# Side-chain swaps in a minibinder against a DUF4325 protein

A phenylalanine on a helix near the C-terminus is the landmark of this site, which also takes in other helical surfaces and an acidic loop. The target is a DUF4325 domain-containing protein from Calotrichaceae, and the binder is a 63-residue minibinder that meets it with two helices.

Target sequence: MNRFISSPTYNDNTILICVTDVLGDNYCVVCEDGKRVYEHVAKALKAGKKVCLSFQGGEDITSAFLAEAFSRLYTNFPEEQIESNLSLTGLNPDDAADIECVIKDVKDYLKNPQRFKDAIAAVMGEDSL

Starting binder: PTREETIATLETILAALQIAHQITKRAERAETSGRIVQEYWETAHALGGAIYLVVMALQWVKA

Modelled complex:
């Protein structure tokens, strides 16, 4: 009930973002979808607002979608701002567990991004002599 | 390979990894042995990590 857009509850410092409204369909499958959701959340966070991101009505939520959205969030905002000001709703337990795993992966990546970039450069043949 | 060929390859790998991830999670749910369930859980976790890294590689190549 608290997930409906037409709810009479209004808070100038809290905004409800419905993923299905942002994407125009029920699927959260491709990386571009994750980027679009990130852009809406980032705009609200930059405005100093708290964000409730609702997945209600979503059909499929992939790890690629989540990785795209959360990698951008944690790259561009302090962890404490995200965890204090972003809340997620409308998730079943399997999707919530996937998000927790993605957040762990993002945080592990950010501890040493250069290690990842070095591995990519090596694979792409720059050291293939 | 060209930048475009690298992107296409990574997107193909990403799609395959997402399928493997889904299959592994379904196998975990269907399994009754606690040790085998744990092995499937660990495999699904590793696949999620691989998916994350491919997403990051795509971001880097496209930048």
């Amino acid at each position: 009930m608290n997930r409906f857009i037409s709810s009479p509850t209004y808070n100038d410092n809290t905004i409800l973002i419905c993923v299905t409204d942002v994407l125009g369909d029920n699927y959260c499958v491709v990386c571009e979808d994750g980027k679009r959701v990130y852009e809406h959340v980032a705009k609200a966070l930059k405005a100093g607002k708290k964000v409730c991101l609702s997945f209600q009505g979503g059909e499929d939520i992939t790890s690629a979608f989540l990785a795209e959205a959360f990698s951008r969030l944690y790259t561009n905002f302090p962890e404490e701002q995200i965890e204090s000001n972003l809340s997620l709703t409308g998730l079943n337990p399997d999707d919530a567990a996937d998000i927790e795993c993605v957040i762990k992966d993002v945080k592990d990546y950010l501890k040493n991004p250069q290690r990842f970039k070095d591995a990519i450069a090596a694979v792409m043949g720059e050291d293939s002599l | 390979p060209t930048r475009e060929e690298t992107i296409a390859t990574l997107e193909t790998i990403l799609a395959a990894l997402q399928i493997a991830h889904q299959i592994t999670k379904r196998a975990e749910r269907a399994e009754t042995s606690g040790r085998i369930v744990q092995e499937y859980w660990e495999t699904a976790h590793a696949l999620g990590g691989a998916i994350y890294l491919v997403v990051m590689a795509l971001q880097w190549v496209k930048a």

All structures and binding effects here are computed, and none is measured. Each candidate makes one swap in the reference, meaning the best design so far, and is compared with it.

## The hydrophobic face and the loop beside it

M56W probably impairs binding, going by the prediction. On binder helix 2, M56 lies against target S71, Y109 and F116, whereas the tryptophan version cannot be placed reliably. A flexible methionine may fit between these residues in a way that a rigid indole cannot.

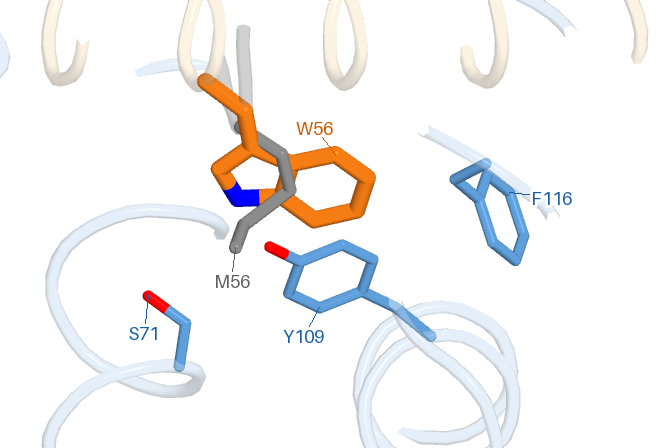
M56W beside target S71, Y109 and F116, with the old side chain gray, the new one orange and target residues blue. Each close-up shows one of several predicted models, with close polar atoms joined by dashes; the text goes by what most predictions agree on, which may be fewer bonds.

Q18T gives a predicted gain in affinity and becomes the reference. On binder helix 1, Q18 rests against target T62 and hydrogen-bonds to it and to the backbone of A64. Threonine keeps only the packing on T62. Lost hydrogen bonds do not explain a gain, though a shorter side chain may sit more comfortably here.

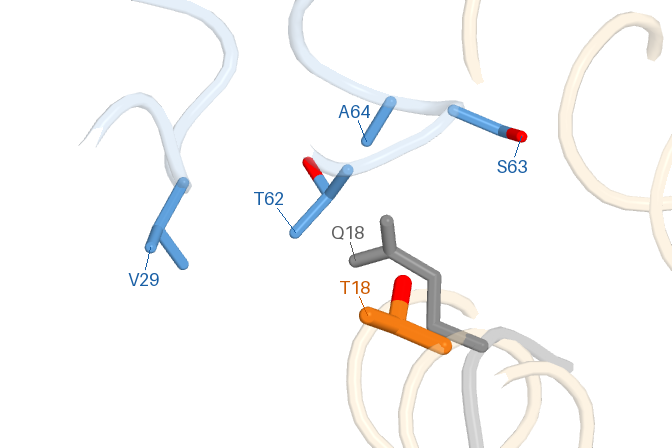
Q18T with target V29, T62, S63 and A64.

With I51Y, the binder is expected to grip the target far worse. Its helix 2 residue I51 sits against target S63 and A64, and tyrosine leaves no dependable bound arrangement. Such small target residues let a helix approach closely, probably leaving too little room for a ring.

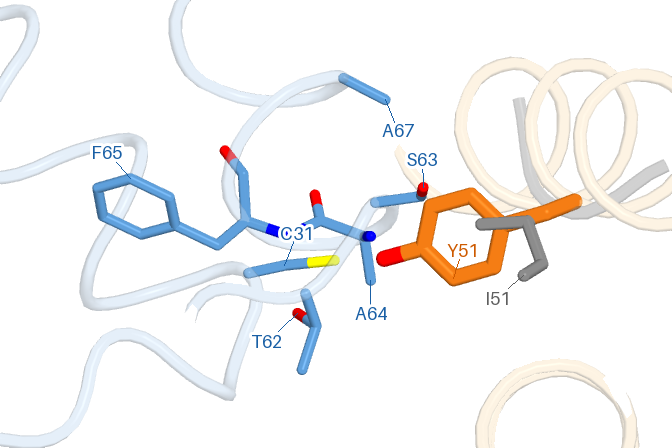
I51Y laid onto the earlier design's pose, near target C31, T62, S63, A64, F65 and A67.

The computed effect of Q22N is a decrease in binding. Q22 on binder helix 1 only grazes target loop residues I61 and T62, and asparagine makes no lasting contact. Being one methylene shorter, it may fall out of reach of the loop.

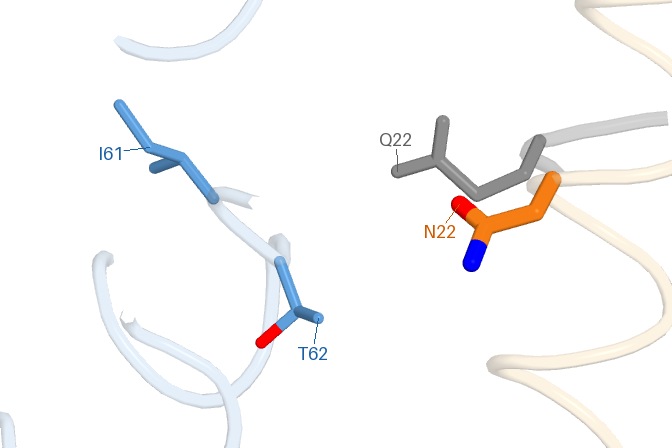
Q22N opposite target I61 and T62.

## The central helix and the acidic flank

Q59Y is predicted to impair binding severely. Near the end of binder helix 2, Q59 hydrogen-bonds to target E68 and S71 and leans on E68. With tyrosine, the model finds no convincing complex. A slim amide that both donates and accepts hydrogen bonds seems to suit this polar pair much better than a bulky phenol.

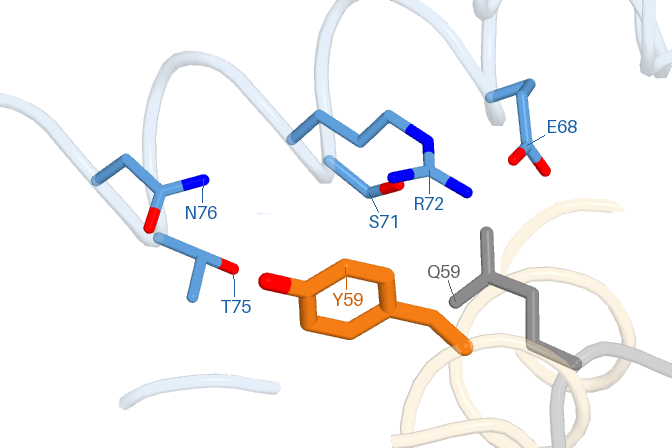
Q59Y among target E68, S71, R72, T75 and N76.

V55I brings a large predicted loss of affinity. V55 on binder helix 2 nestles among target C31, A64, A67 and E68, and the isoleucine candidate has no trustworthy placement. That much damage from one added carbon suggests that valine already fills the space.

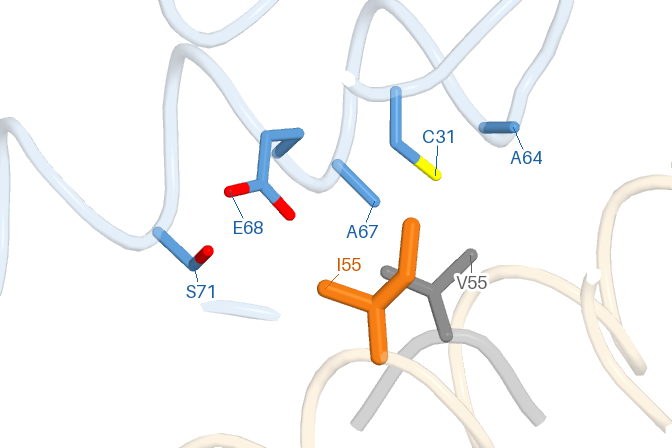
V55I with target C31, A64, A67, E68 and S71.

With E28R, the modelled grip is better, and the swap is carried forward. E28 on binder helix 1 has no stable partner on the target, while arginine forms a salt bridge with target D94. Binder W41 also gains contact with target A97. The likely benefit is a positive charge replacing a negative one next to an acidic stretch.

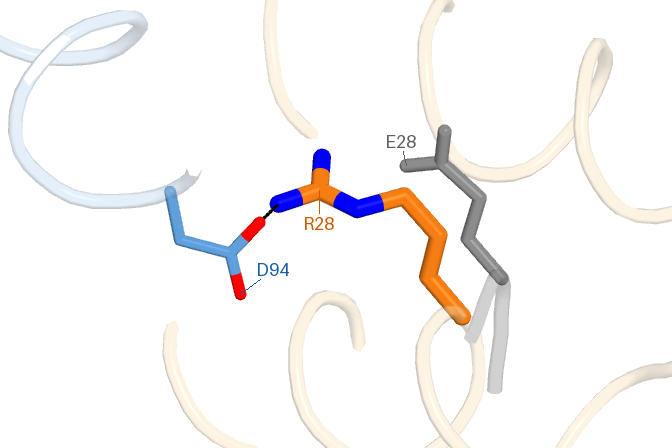
E28R and target D94.

For Y52F, computed binding increases, making this candidate the reference. Y52 on binder helix 2 touches target A67, D105, V106 and Y109, and phenylalanine keeps all but A67 in this model. No new contact explains the gain. Possibly the ring does the useful work, while the hydroxyl costs energy to bury without a hydrogen-bond partner.

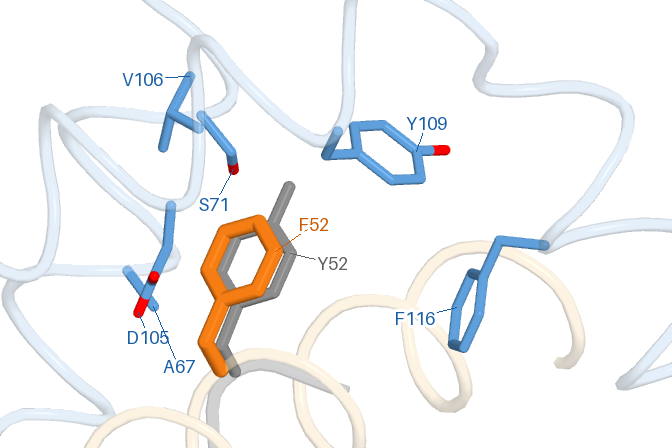
Y52F amid target A67, S71, D105, V106, Y109 and F116.

V55I, made again on this updated reference, probably weakens binding according to the model. Binder V55 here contacts target C31, A64 and A67. Isoleucine loses C31, and binder H45 separates from target C101. Losses in both backgrounds support the idea of a tight size limit.

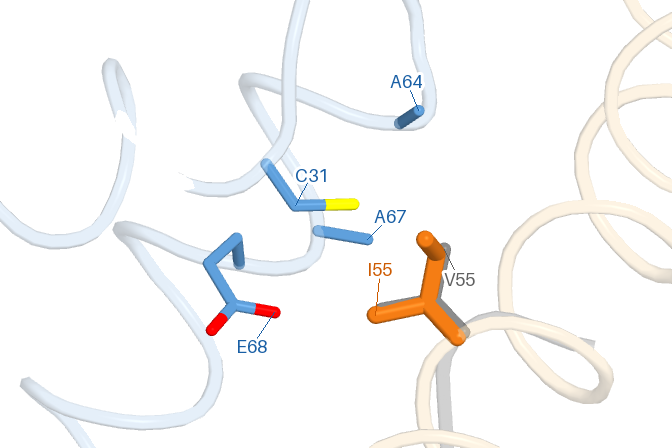
V55I in the updated reference, with target C31, A64, A67 and E68.

I51W leads to a steep drop in predicted affinity. The fit of binder I51 against target S63 and A64 gives way to a complex that cannot be modelled with confidence. As with tyrosine, an aromatic side chain is presumably too large for the gap.

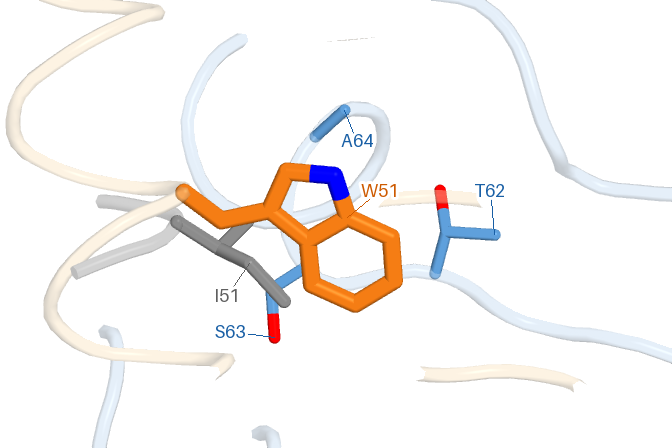
I51W next to target T62, S63 and A64.

## Around the end of binder helix 2

With A57T, the binder is expected to hold the target about as well as before, so the reference keeps alanine. Both side chains rest on target I120. Elsewhere, binder R26 gains a salt bridge to target D60 while binder T6 loses touch with target M124, changes that may offset each other.

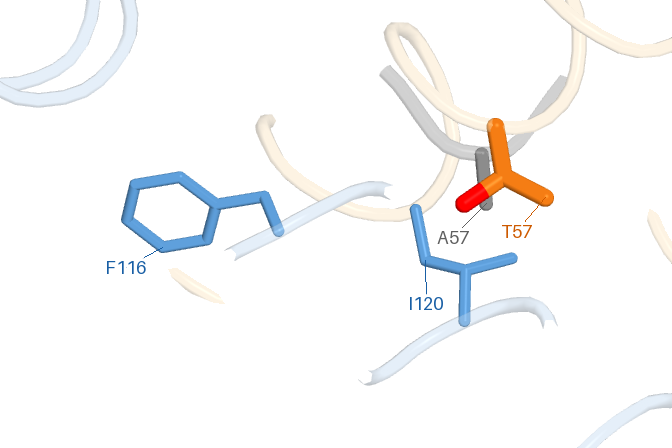
A57T beside target F116 and I120.

The predicted change for A57R is weaker binding. Arginine only brushes target I120, where alanine sits snugly, and binder T6 and H45 lose their contacts with target M124 and C101, respectively. This hydrophobic spot appears to accept a small residue more readily than a long, charged one.

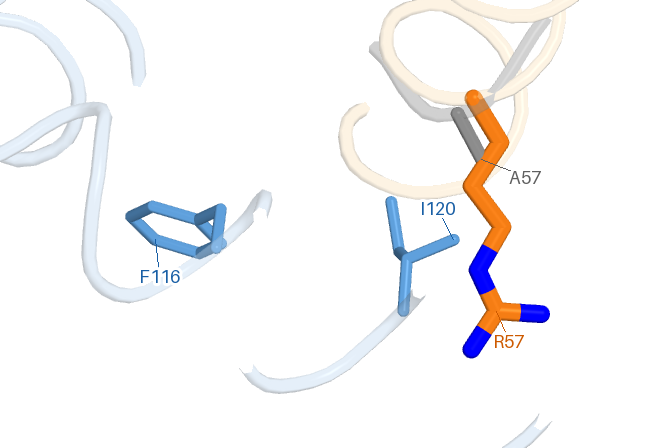
A57R beside target F116 and I120.

Q59K is also likely, by the computation, to impair binding. Lysine trades glutamine's hydrogen bonds with target E68 and S71 for a salt bridge to E68, but its charge lands close to target R72. Repulsion and the lost bond to S71 plausibly outweigh the new ion pair, so check an acid's neighbours before pairing a charge with it.

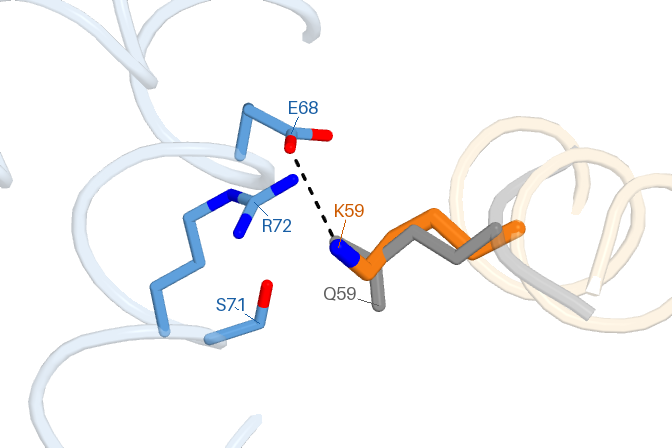
Q59K with target E68, S71 and R72.

## The target loop and nearby aspartates

H21E yields a predicted affinity gain and joins the reference. H21 on binder helix 1 hardly reaches target S63 and D98. Glutamate settles against S63 and hydrogen-bonds to both its side chain and its backbone, a natural role for a carboxylate at the start of a helix.

The neighbours shift too. Binder Q22 now lies against target V29 and T62 and hydrogen-bonds to D60, while binder L14, R29 and H45 lose their respective contacts with target A64, D94 and C101. Better anchoring around the loop seems to outweigh those losses.

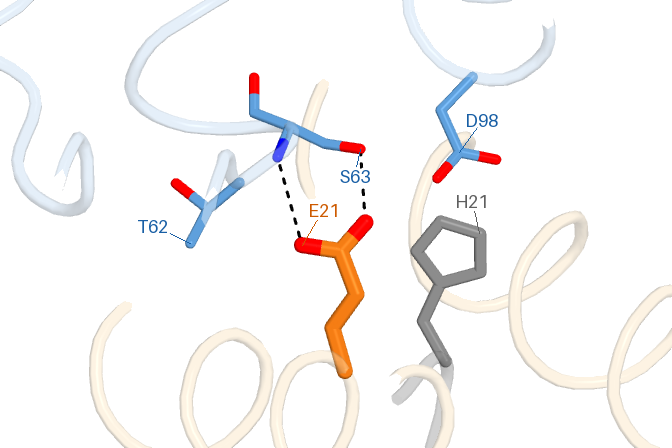
H21E near target T62, S63 and D98.

With Q22E, the predicted grip is worse. The binder gives up glutamine's contacts with target V29, T62 and D60 and puts a negative charge beside D60. Binder L14 regains target A64, but binder E21 stops packing against target S63, binder K25 loses its hydrogen bond to the backbone of target I61, and binder R29 loses a salt bridge to D60. Charge repulsion probably unsettles the whole loop contact.

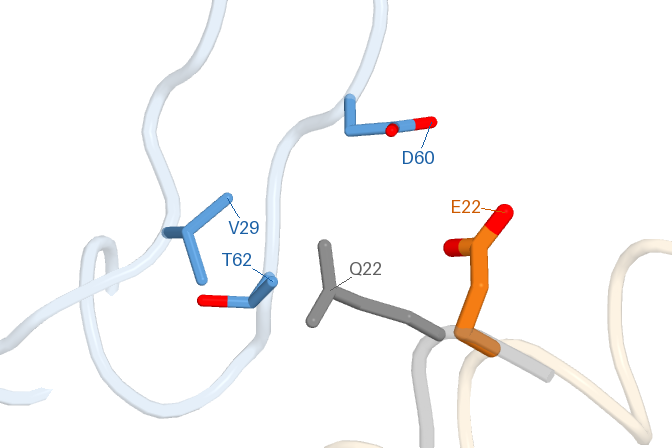
Q22E facing target V29, D60 and T62.

Computed binding is essentially unchanged by W41K, and the reference keeps tryptophan. W41 on binder helix 2 covers target D94 and A97, whereas lysine forms a salt bridge with D94. Binder E21 gains packing on target T62 and binder R28 pairs with target D95, but binder R29 loses its bridge to target D60. At this edge, packing and charge pairing look roughly interchangeable.

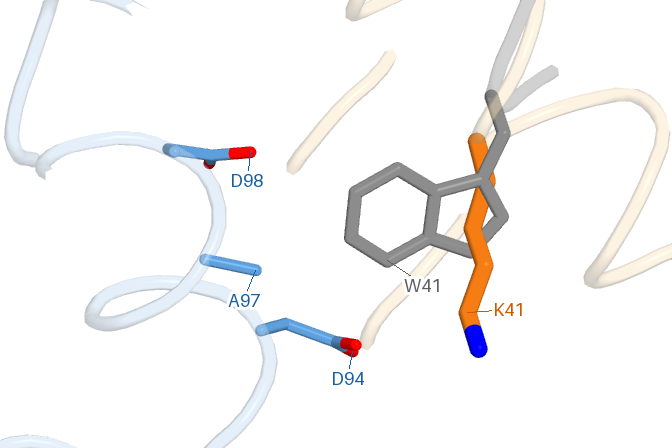
W41K with target D94, A97 and D98.

## The whole interface

The best design carries Q18T+H21E+E28R+Y52F. It is predicted to bind far better than the start, and its interface is modelled with confidence.

Final binder: PTREETIATLETILAALTIAEQITKRARRAETSGRIVQEYWETAHALGGAIFLVVMALQWVKA

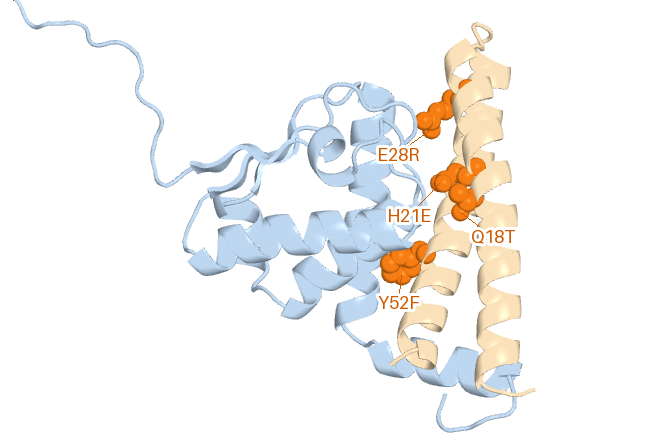
The final complex, with the target pale blue, the binder pale orange and side chains that differ from the start as orange spheres.

On binder helix 2, the predictions favor a closely fitted hydrophobic face: I51 against target S63 and A64, V55 against C31, A64 and A67, and F52 and a flexible M56 around target Y109. Binder L53, A57 and W60 cover the target helix bearing F116, K117 and I120, while the neutral amide of binder Q59 links target E68 and S71. Avoid extra bulk at binder positions 51, 55 and 56, a ring hydroxyl at 52, arginine at 57, and tyrosine or lysine at 59. Threonine at 57 and lysine at 41 are tolerated.

On binder helix 1, the predictions favor polar residues matched to their surroundings: a compact threonine at 18, a carboxylate at 21 for target S63, and glutamine at 22, where both a shorter amide and an acid fare worse. In the final model, binder K25 and R28 pair with target D98, and binder R26 and R29 with target D60. The favored pattern is positive charge toward these aspartates, with a negative charge placed where the target offers hydrogen-bond donors.